The most distinctive residue of this site is an aspartate on a strand, a charged side chain in a patch otherwise rich in aromatic rings. It belongs to the target, a Regulator of ribonuclease activity B domain-containing protein from Shewanellaceae.

Target sequence: MTMQITREALETFFEDTREFTREHDAKFDIDQECRWSFYFADRDERRLTDLGSHLESEGYEPIGFLEADADDDDPDVMFLRVDMVETHTVDSLAKRNAEFYELASEYGILQYEGMDVGEVDGLF

Starting nanobody: EVQLVESGGGLVQPGGSLRLSCAASGFTFSDYYMSWVRQAPGKGLEWIGRISRKGSTTYNPSLKSLVTISRDNSKNTLYLQMNSLRAEDTATYYCARAKPGARFFFYRFLDYWGQGTTVTVSS

The two are predicted to dock like this:
Amino acid sequence: MTMQITREALETFFEDTREFTREHDAKFDIDQECRWSFYFADRDERRLTDLGSHLESEGYEPIGFLEADADDDDPDVMFLRVDMVETHTVDSLAKRNAEFYELASEYGILQYEGMDVGEVDGLF
Amino acid sequence: EVQLVESGGGLVQPGGSLRLSCAASGFTFSDYYMSWVRQAPGKGLEWIGRISRKGSTTYNPSLKSLVTISRDNSKNTLYLQMNSLRAEDTATYYCARAKPGARFFFYRFLDYWGQGTTVTVSS
């Protein structure tokens, strides 16, 4: 079971992303409006579907389900990805993560896995 | 030290095929998931797909019909086969190694990247 994402991990995530975008000439700035992707893991597709419908009603874009690879440590798990184009700071993302850990618990979801960031127009 | 070196890029006509290679060294290649990522001129990074330690693949849905990722663990080499190439496939193509324990195909979980090889699709 993965531990919850700490504030320190988020500070590192922001610093690493700034370095990554500079090093690879990526076309987004984490400190501005970006596509934020949030991942929820469970083995029960129905729970993920219910969560996805709720998040869609809150303005998130459900991208779909992703399956674990056959040789993953937990190969039967599926991942719901939802996106939101928005701006975050470490503080606002920490708050969002806290809300999503609670939401996962409320829906009986195995794990809120965390988030990633990319270009506004880049789905992958 | 970890090194990833792509090769096989070049000029190809539309409709053509190309096989890119990524030679890995400095780590136990067979223990790691690997990914291909590309970047078209003036555009952002686009994830192509990943391959598990034993060869199971996952692809960007918009590219799935055009690409095949494979690996040969005995040669420490990752491959990208591309078919029916179009001008929009012109890009620099990177291979990258996934961080230990990574479960996603996001760029932030790729800890070492090659220098890239350039593919130009033009008539």
């Amino acid at each position: 079971m993965t531990m919850q994402i700490t504030r320190e991990a988020l500070e590192t995530f922001f610093e690493d992303t700034r370095e990554f975008t500079r090093e690879h000439d990526a076309k987004f700035d984490i400190d501005q409006e970006c596509r934020w992707s949030f991942y929820f893991a469970d083995r029960d597709e129905r729970r993920l579907t219910d969560l996805g419908s709720h998040l869609e009603s809150e303005g998130y874009e459900p991208i779909g389900f992703l399956e674990a690879d056959a040789d993953d440590d937990d190969p039967d798990v599926m991942f719901l990805r939802v996106d939101m184009v928005e701006t975050h700071t470490v503080d606002s993302l920490a708050k969002r993560n806290a809300e999503f850990y609670e939401l996962a618990s409320e829906y009986g979801i195995l794990q809120y896995e965390g988030m990633d960031v990319g270009e506004v127009d880049g789905l992958f | 030290e970890v090194q990833l070196v792509e090769s096989g890029g070049g000029l190809v006509q539309p409709g053509g095929s190309l096989r890119l290679s990524c030679a890995a060294s400095g780590f136990t290649f067979s223990d790691y998931y690997m990914s291909w990522v590309r970047q078209a001129p003036g555009k952002g990074l686009e994830w192509i797909g990943r391959i598990s330690r034993k060869g199971s693949t996952t692809y960007n849905p918009s590219l799935k019909s055009l690409v095949t990722i494979s690996r040969d663990n005995s040669k420490n080499t990752l491959y990208l086969q591309m078919n029916s190439l179009r001008a929009e496939d012109t890009a620099t193509y990177y291979c990258a190694r996934a961080k230990p324990g990574a479960r996603f195909f996001f760029y932030r979980f790729l800890d070492y990247w090659g220098q890239g090889t350039t593919v130009t699709v033009s008539s």

Numbering runs sequentially along each chain and follows no antibody scheme. All structures and outcomes here are predictions from a structural model, plausible but untested.

That aspartate is the target's Asp116. The binder's CDR3 lies across it, reaching the target's helical Phe13 and Phe20 as well as its strand residues Tyr39 and Phe79. CDR1 and CDR2 meet an acidic target loop running from Asp69 to Asp74, and the framework rests against the target's terminal Phe124.

## Serine at 106

Set against the starting design, the Phe106→Ser variant is predicted to bind about equally well. This CDR3 ring lies against the target's Tyr39 and Asp116, whereas serine hydrogen-bonds to Asp116. The bond may offset the lost packing, and the edit is not kept.

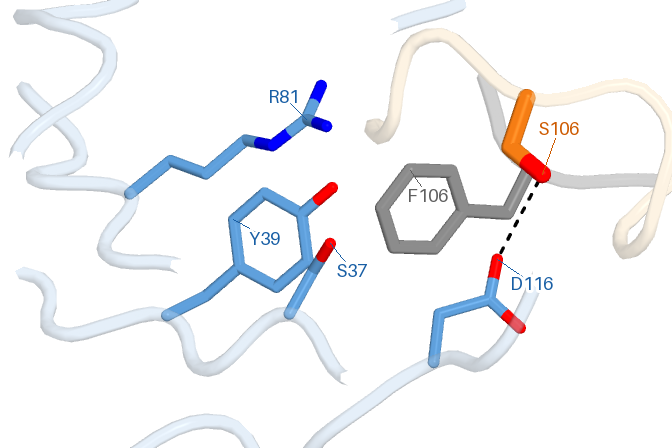
Phe106→Ser, with the old side chain gray, the new one orange, and target residues including Tyr39 and Asp116 blue. These views use one predicted model apiece and draw its polar contacts as dashes; the text goes by what most predictions agree on, which may be fewer bonds.

## Tyrosine at 50

With Arg50→Tyr, the binder is expected to bind far less tightly. This CDR2 arginine forms a salt bridge with the target's Asp69, which neutral tyrosine cannot do. The variant has no reliable modelled position, so blaming the lost charge is an inference.

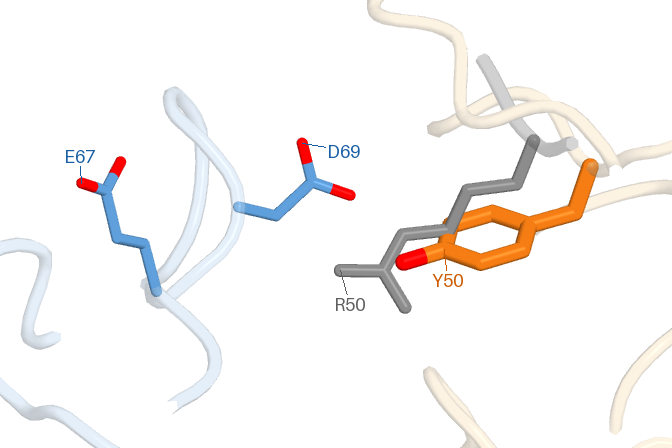
Arg50→Tyr beside the target's Glu67 and Asp69.

## Glutamate at 108

Introduced into CDR3, Arg108→Glu is a predicted setback for binding. Arginine pairs with the target's Asp16, hydrogen-bonds to Thr17 and touches Phe13 and Asp116. The glutamate variant cannot be placed with confidence, though repulsion from the two aspartates seems likely.

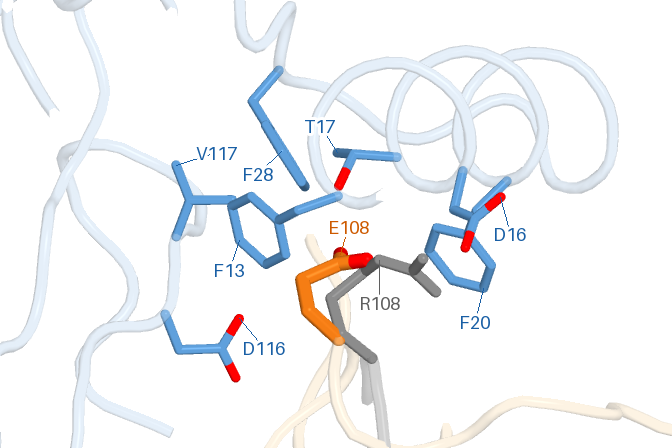
Arg108→Glu among the target's Phe13, Asp16, Thr17 and Asp116.

## Phenylalanine at 33, lysine at 108

The computed affinity with Tyr33→Phe and Arg108→Lys trails that of the starting design. In CDR1, phenylalanine lacks the hydroxyl available for Tyr33's hydrogen bond to the target's Asp71. Lysine keeps arginine's charge but offers fewer hydrogen bonds. The new arrangement is uncertain, and either edit could be responsible.

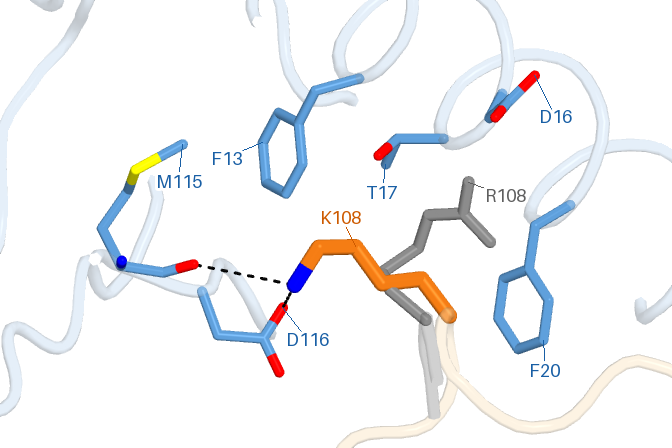
Arg108→Lys near the target's Phe13, Asp16 and Asp116.

## Tyrosine at 108

In terms of predicted binding, Arg108→Tyr is an improvement over the starting design. The residue gives up the target's Asp16 and Thr17, settles against Ile5, Phe13 and Met115, and hydrogen-bonds through its backbone to Asp116. Covering this hydrophobic patch appears to be worth more than the salt bridge.

Elsewhere, the binder's Tyr94, Phe106 and Tyr107 gain contacts, while its Gln39 and Arg53 lose hydrogen bonds. This becomes the best design so far.

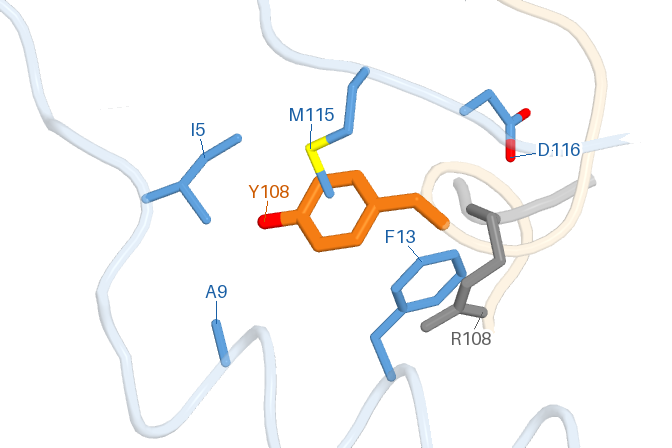
Arg108→Tyr with the target's Ile5, Phe13, Met115 and Asp116, the old binder laid onto the new pose.

## Histidine at 33, methionine at 103

With Tyr33→His and Arg103→Met installed, the nanobody is modelled as a far poorer binder. Position 33 leaves the target's Asp69 and hydrogen-bonds to Asp72. In CDR3, methionine preserves packing against the target's Phe79 but forfeits arginine's salt bridge to Asp72. Both edits disturb the hold on the acidic loop, and their effects cannot be separated.

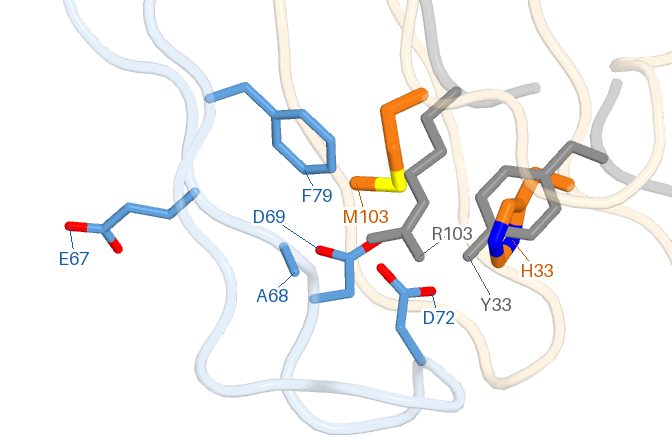
Tyr33→His and Arg103→Met by the target's Asp69, Asp72 and Phe79.

## Histidine at 105

Compared with the best design so far, the Phe105→His variant shows superior predicted binding. The CDR3 phenylalanine leans on the target's Phe124, while histidine only grazes Asp116, which hardly explains a gain. The benefit may be indirect, since the binder's Phe109 acquires a backbone hydrogen bond to that aspartate. His105 is carried forward with Tyr108.

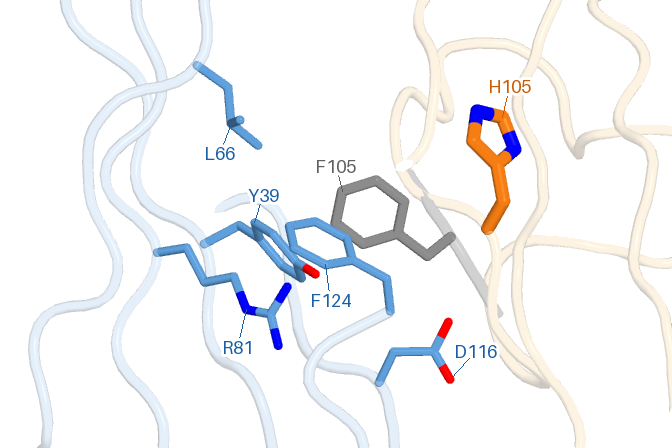
Phe105→His near the target's Leu66, Asp116 and Phe124.

## Serine at 106, arginine at 108

With Phe106→Ser and Tyr108→Arg, binding is expected to be much weaker. Serine hydrogen-bonds to the target's Asp116 but loses the ring's contact with Phe124. Arginine leaves the target's Ile5, Phe13 and Met115 for Thr17 and Phe20. Serine was tolerated earlier, which casts suspicion on arginine, although the background has since changed.

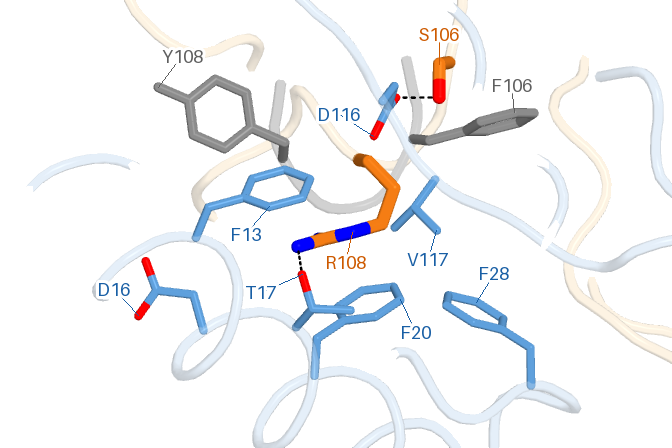
Phe106→Ser and Tyr108→Arg with the target's Thr17, Phe20 and Asp116, the old binder laid onto the new pose.

## Asparagine at 109

Phe109→Asn is a large setback for modelled binding. This CDR3 phenylalanine sits against the target's Tyr39, Met115 and Asp116, with its backbone bonded to the aspartate. Asparagine makes no lasting contact, probably because it is too small and polar to cover these strand residues.

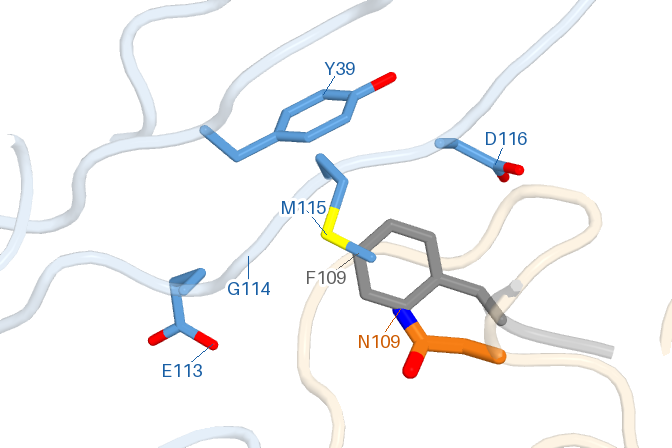
Phe109→Asn beside the target's Tyr39, Met115 and Asp116.

## Histidine at 108

The predicted affinity with Tyr108→His falls far below that of the best design so far. Histidine still touches the target's Phe13 and Asp116 and adds a hydrogen bond to Thr17, but it loses Ile5, Met115 and the backbone bond to Asp116. The binder's Tyr94 also parts from the target's His24. A smaller, more polar ring apparently cannot fill tyrosine's place.

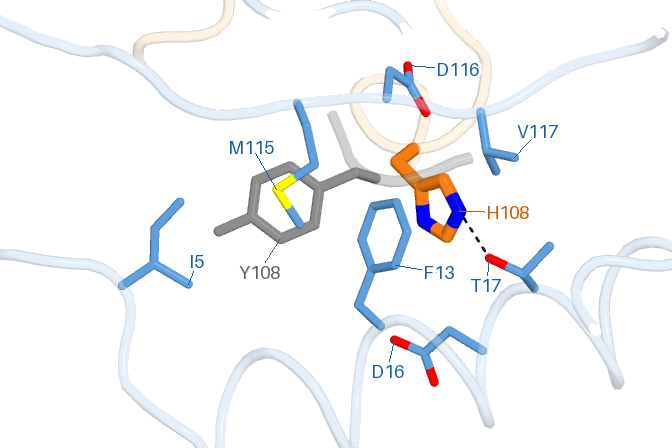
Tyr108→His among the target's Ile5, Phe13, Thr17 and Met115.

## Arginine at 108

For computed binding, Tyr108→Arg alone is a long step backward. Arginine keeps contact with the target's Phe13 and forms a salt bridge with Asp116, yet Ile5 and Met115 are lost. So are the backbone bonds from binder positions 106 and 108 to that aspartate. Charge pairing again seems a poor substitute for tyrosine's fit.

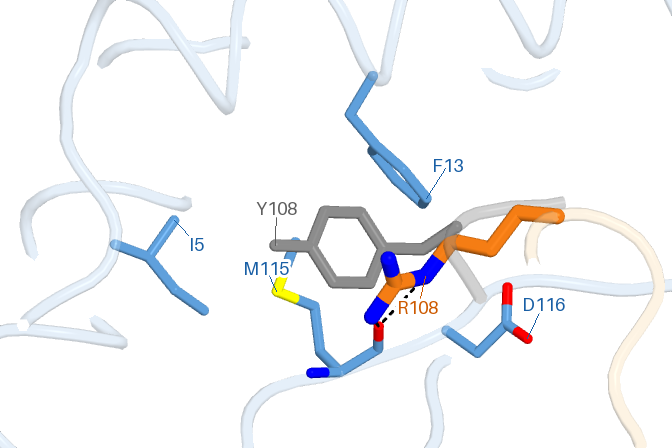
Tyr108→Arg with the target's Ile5, Phe13, Met115 and Asp116.

## Threonine at 107

With Tyr107→Thr in place, the nanobody is predicted to be a much weaker binder. This CDR3 tyrosine spans the target's Thr17, Phe20, Thr21, Phe28 and Val117. Threonine keeps the backbone bond to the target's Asp116 and adds another hydrogen bond there, but packs only against Phe13. The extra bond seemingly cannot repay the loss of so broad a surface.

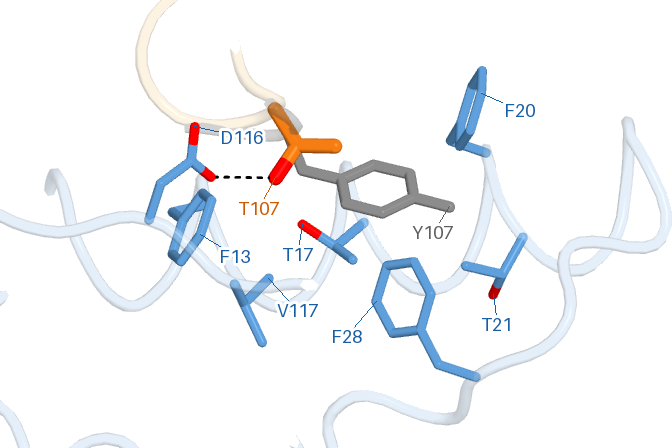
Tyr107→Thr amid the target's Phe13, Phe20, Phe28 and Asp116.

## Tyrosine at 109

Set against the best design so far, the Phe109→Tyr variant has inferior modelled binding. The ring stays on the target's Met115 and Asp116 but loses Tyr39 and the backbone bond to Asp116. The added hydroxyl may push it out of a snug seat.

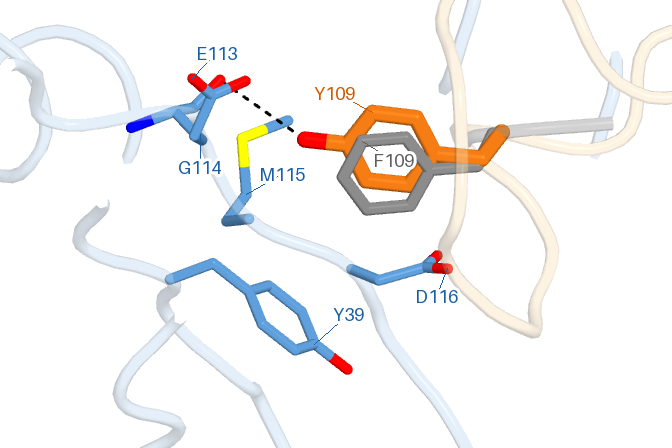
Phe109→Tyr near the target's Tyr39, Gly114, Met115 and Asp116.

## Glutamate at 107

With Tyr107→Glu, the binder is expected to hold far less tightly. No dependable pose emerges to show new contacts. Presumably it is costly both to remove the ring from the target's Phe20 and Phe28 and to bring a negative charge near its Asp116.

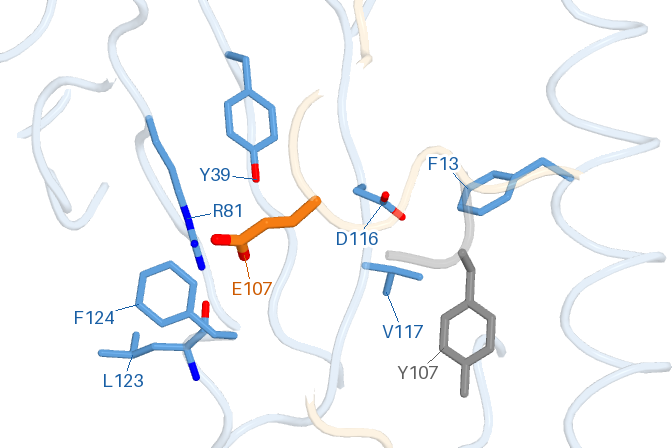
Tyr107→Glu with the target's Phe13, Asp116 and Val117, the variant laid onto the earlier design's pose.

## Methionine at 108

Introduced into this binder, Tyr108→Met is a major predicted setback. Methionine touches the target's Phe13 and Thr17, giving up Ile5, Met115 and the backbone bond to Asp116. The binder's neighbouring Tyr107 and Phe109 lose packing too. Hydrophobicity alone looks insufficient, and the rigid tyrosine ring may help seat this whole stretch.

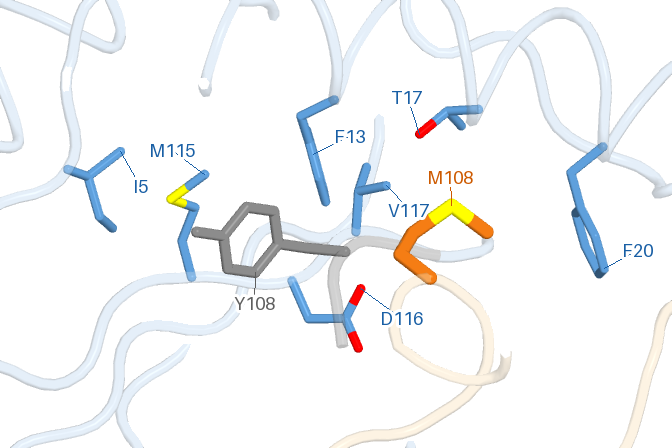
Tyr108→Met beside the target's Ile5, Phe13, Thr17 and Met115.

## Valine at 106, lysine at 109

The affinity computed for Phe106→Val with Phe109→Lys lags far behind that of the best design so far. The edits remove one ring from the target's Phe124 and another from its Tyr39 and Met115. Lysine plausibly suits that nonpolar surface poorly, but with paired edits and no trustworthy pose, the cause stays open.

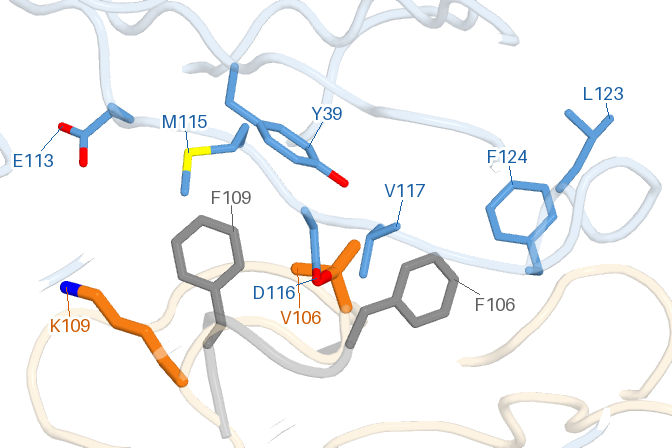
Phe106→Val and Phe109→Lys with the target's Tyr39, Met115, Asp116 and Phe124.

## Arginine at 33, glycine at 106

In predicted binding, Tyr33→Arg with Phe106→Gly is a large improvement over the best design so far. Where tyrosine touched and hydrogen-bonded to the target's Asp69, arginine forms salt bridges with both Asp69 and Asp72. Glycine merely brushes the target's Asp116 and Phe124, giving up a backbone bond and ring packing.

The target's Phe124 now meets the binder's framework Val37 and Leu45 instead of Asn60 and Pro61, and the binder's Arg103 gains a salt bridge to the target's Glu113. Arginine may better match the acidic loop while glycine makes room for the target's terminal ring, but neither edit is tested alone. Both are kept.

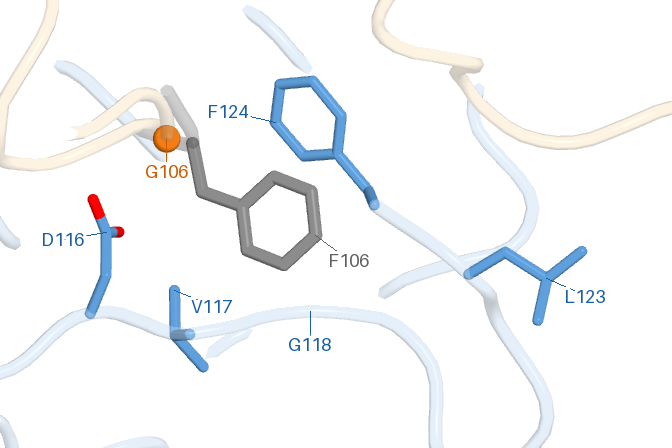
Phe106→Gly near the target's Asp116, Val117 and Phe124.

## What the target wants

This last variant is the best overall, carrying Tyr33→Arg, Phe105→His, Phe106→Gly and Arg108→Tyr. It is predicted to bind far better than the start, and its interface is modelled with confidence.

Final sequence: EVQLVESGGGLVQPGGSLRLSCAASGFTFSDYRMSWVRQAPGKGLEWIGRISRKGSTTYNPSLKSLVTISRDNSKNTLYLQMNSLRAEDTATYYCARAKPGARFHGYYFLDYWGQGTTVTVSS

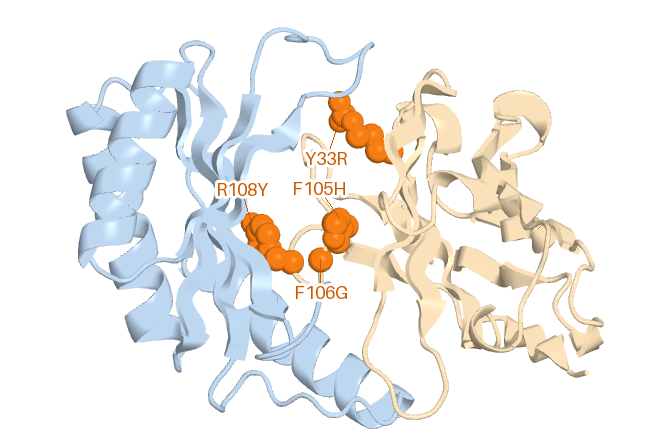
The whole final complex, with the target pale blue, the binder pale orange and the side chains that differ from the start as orange spheres.

The predictions favor three consecutive aromatic residues in CDR3, each hydrogen-bonding through its backbone to the target's Asp116. The binder's Tyr107 covers the target around Phe20 and Phe28, its Tyr108 covers Ile5, Phe13 and Met115, and its Phe109 covers Tyr39 and Met115. Once these three are in place, every replacement tried lowers predicted binding, even one that only adds a hydroxyl.

Opposite the acidic loop, the predictions favor positive charge, supplied by the binder's Arg33, Arg50, Arg53 and Arg103, though only Arg50 is probed alone. Histidine is preferred to phenylalanine at binder position 105, and position 106 can be small, at least alongside Arg33, with hydrophobic framework residues receiving the target's Phe124. The changes to avoid are removing arginines that face the acidic loop, placing acids at binder positions 107 or 108, and trading the central rings' packing for an extra hydrogen bond or salt bridge.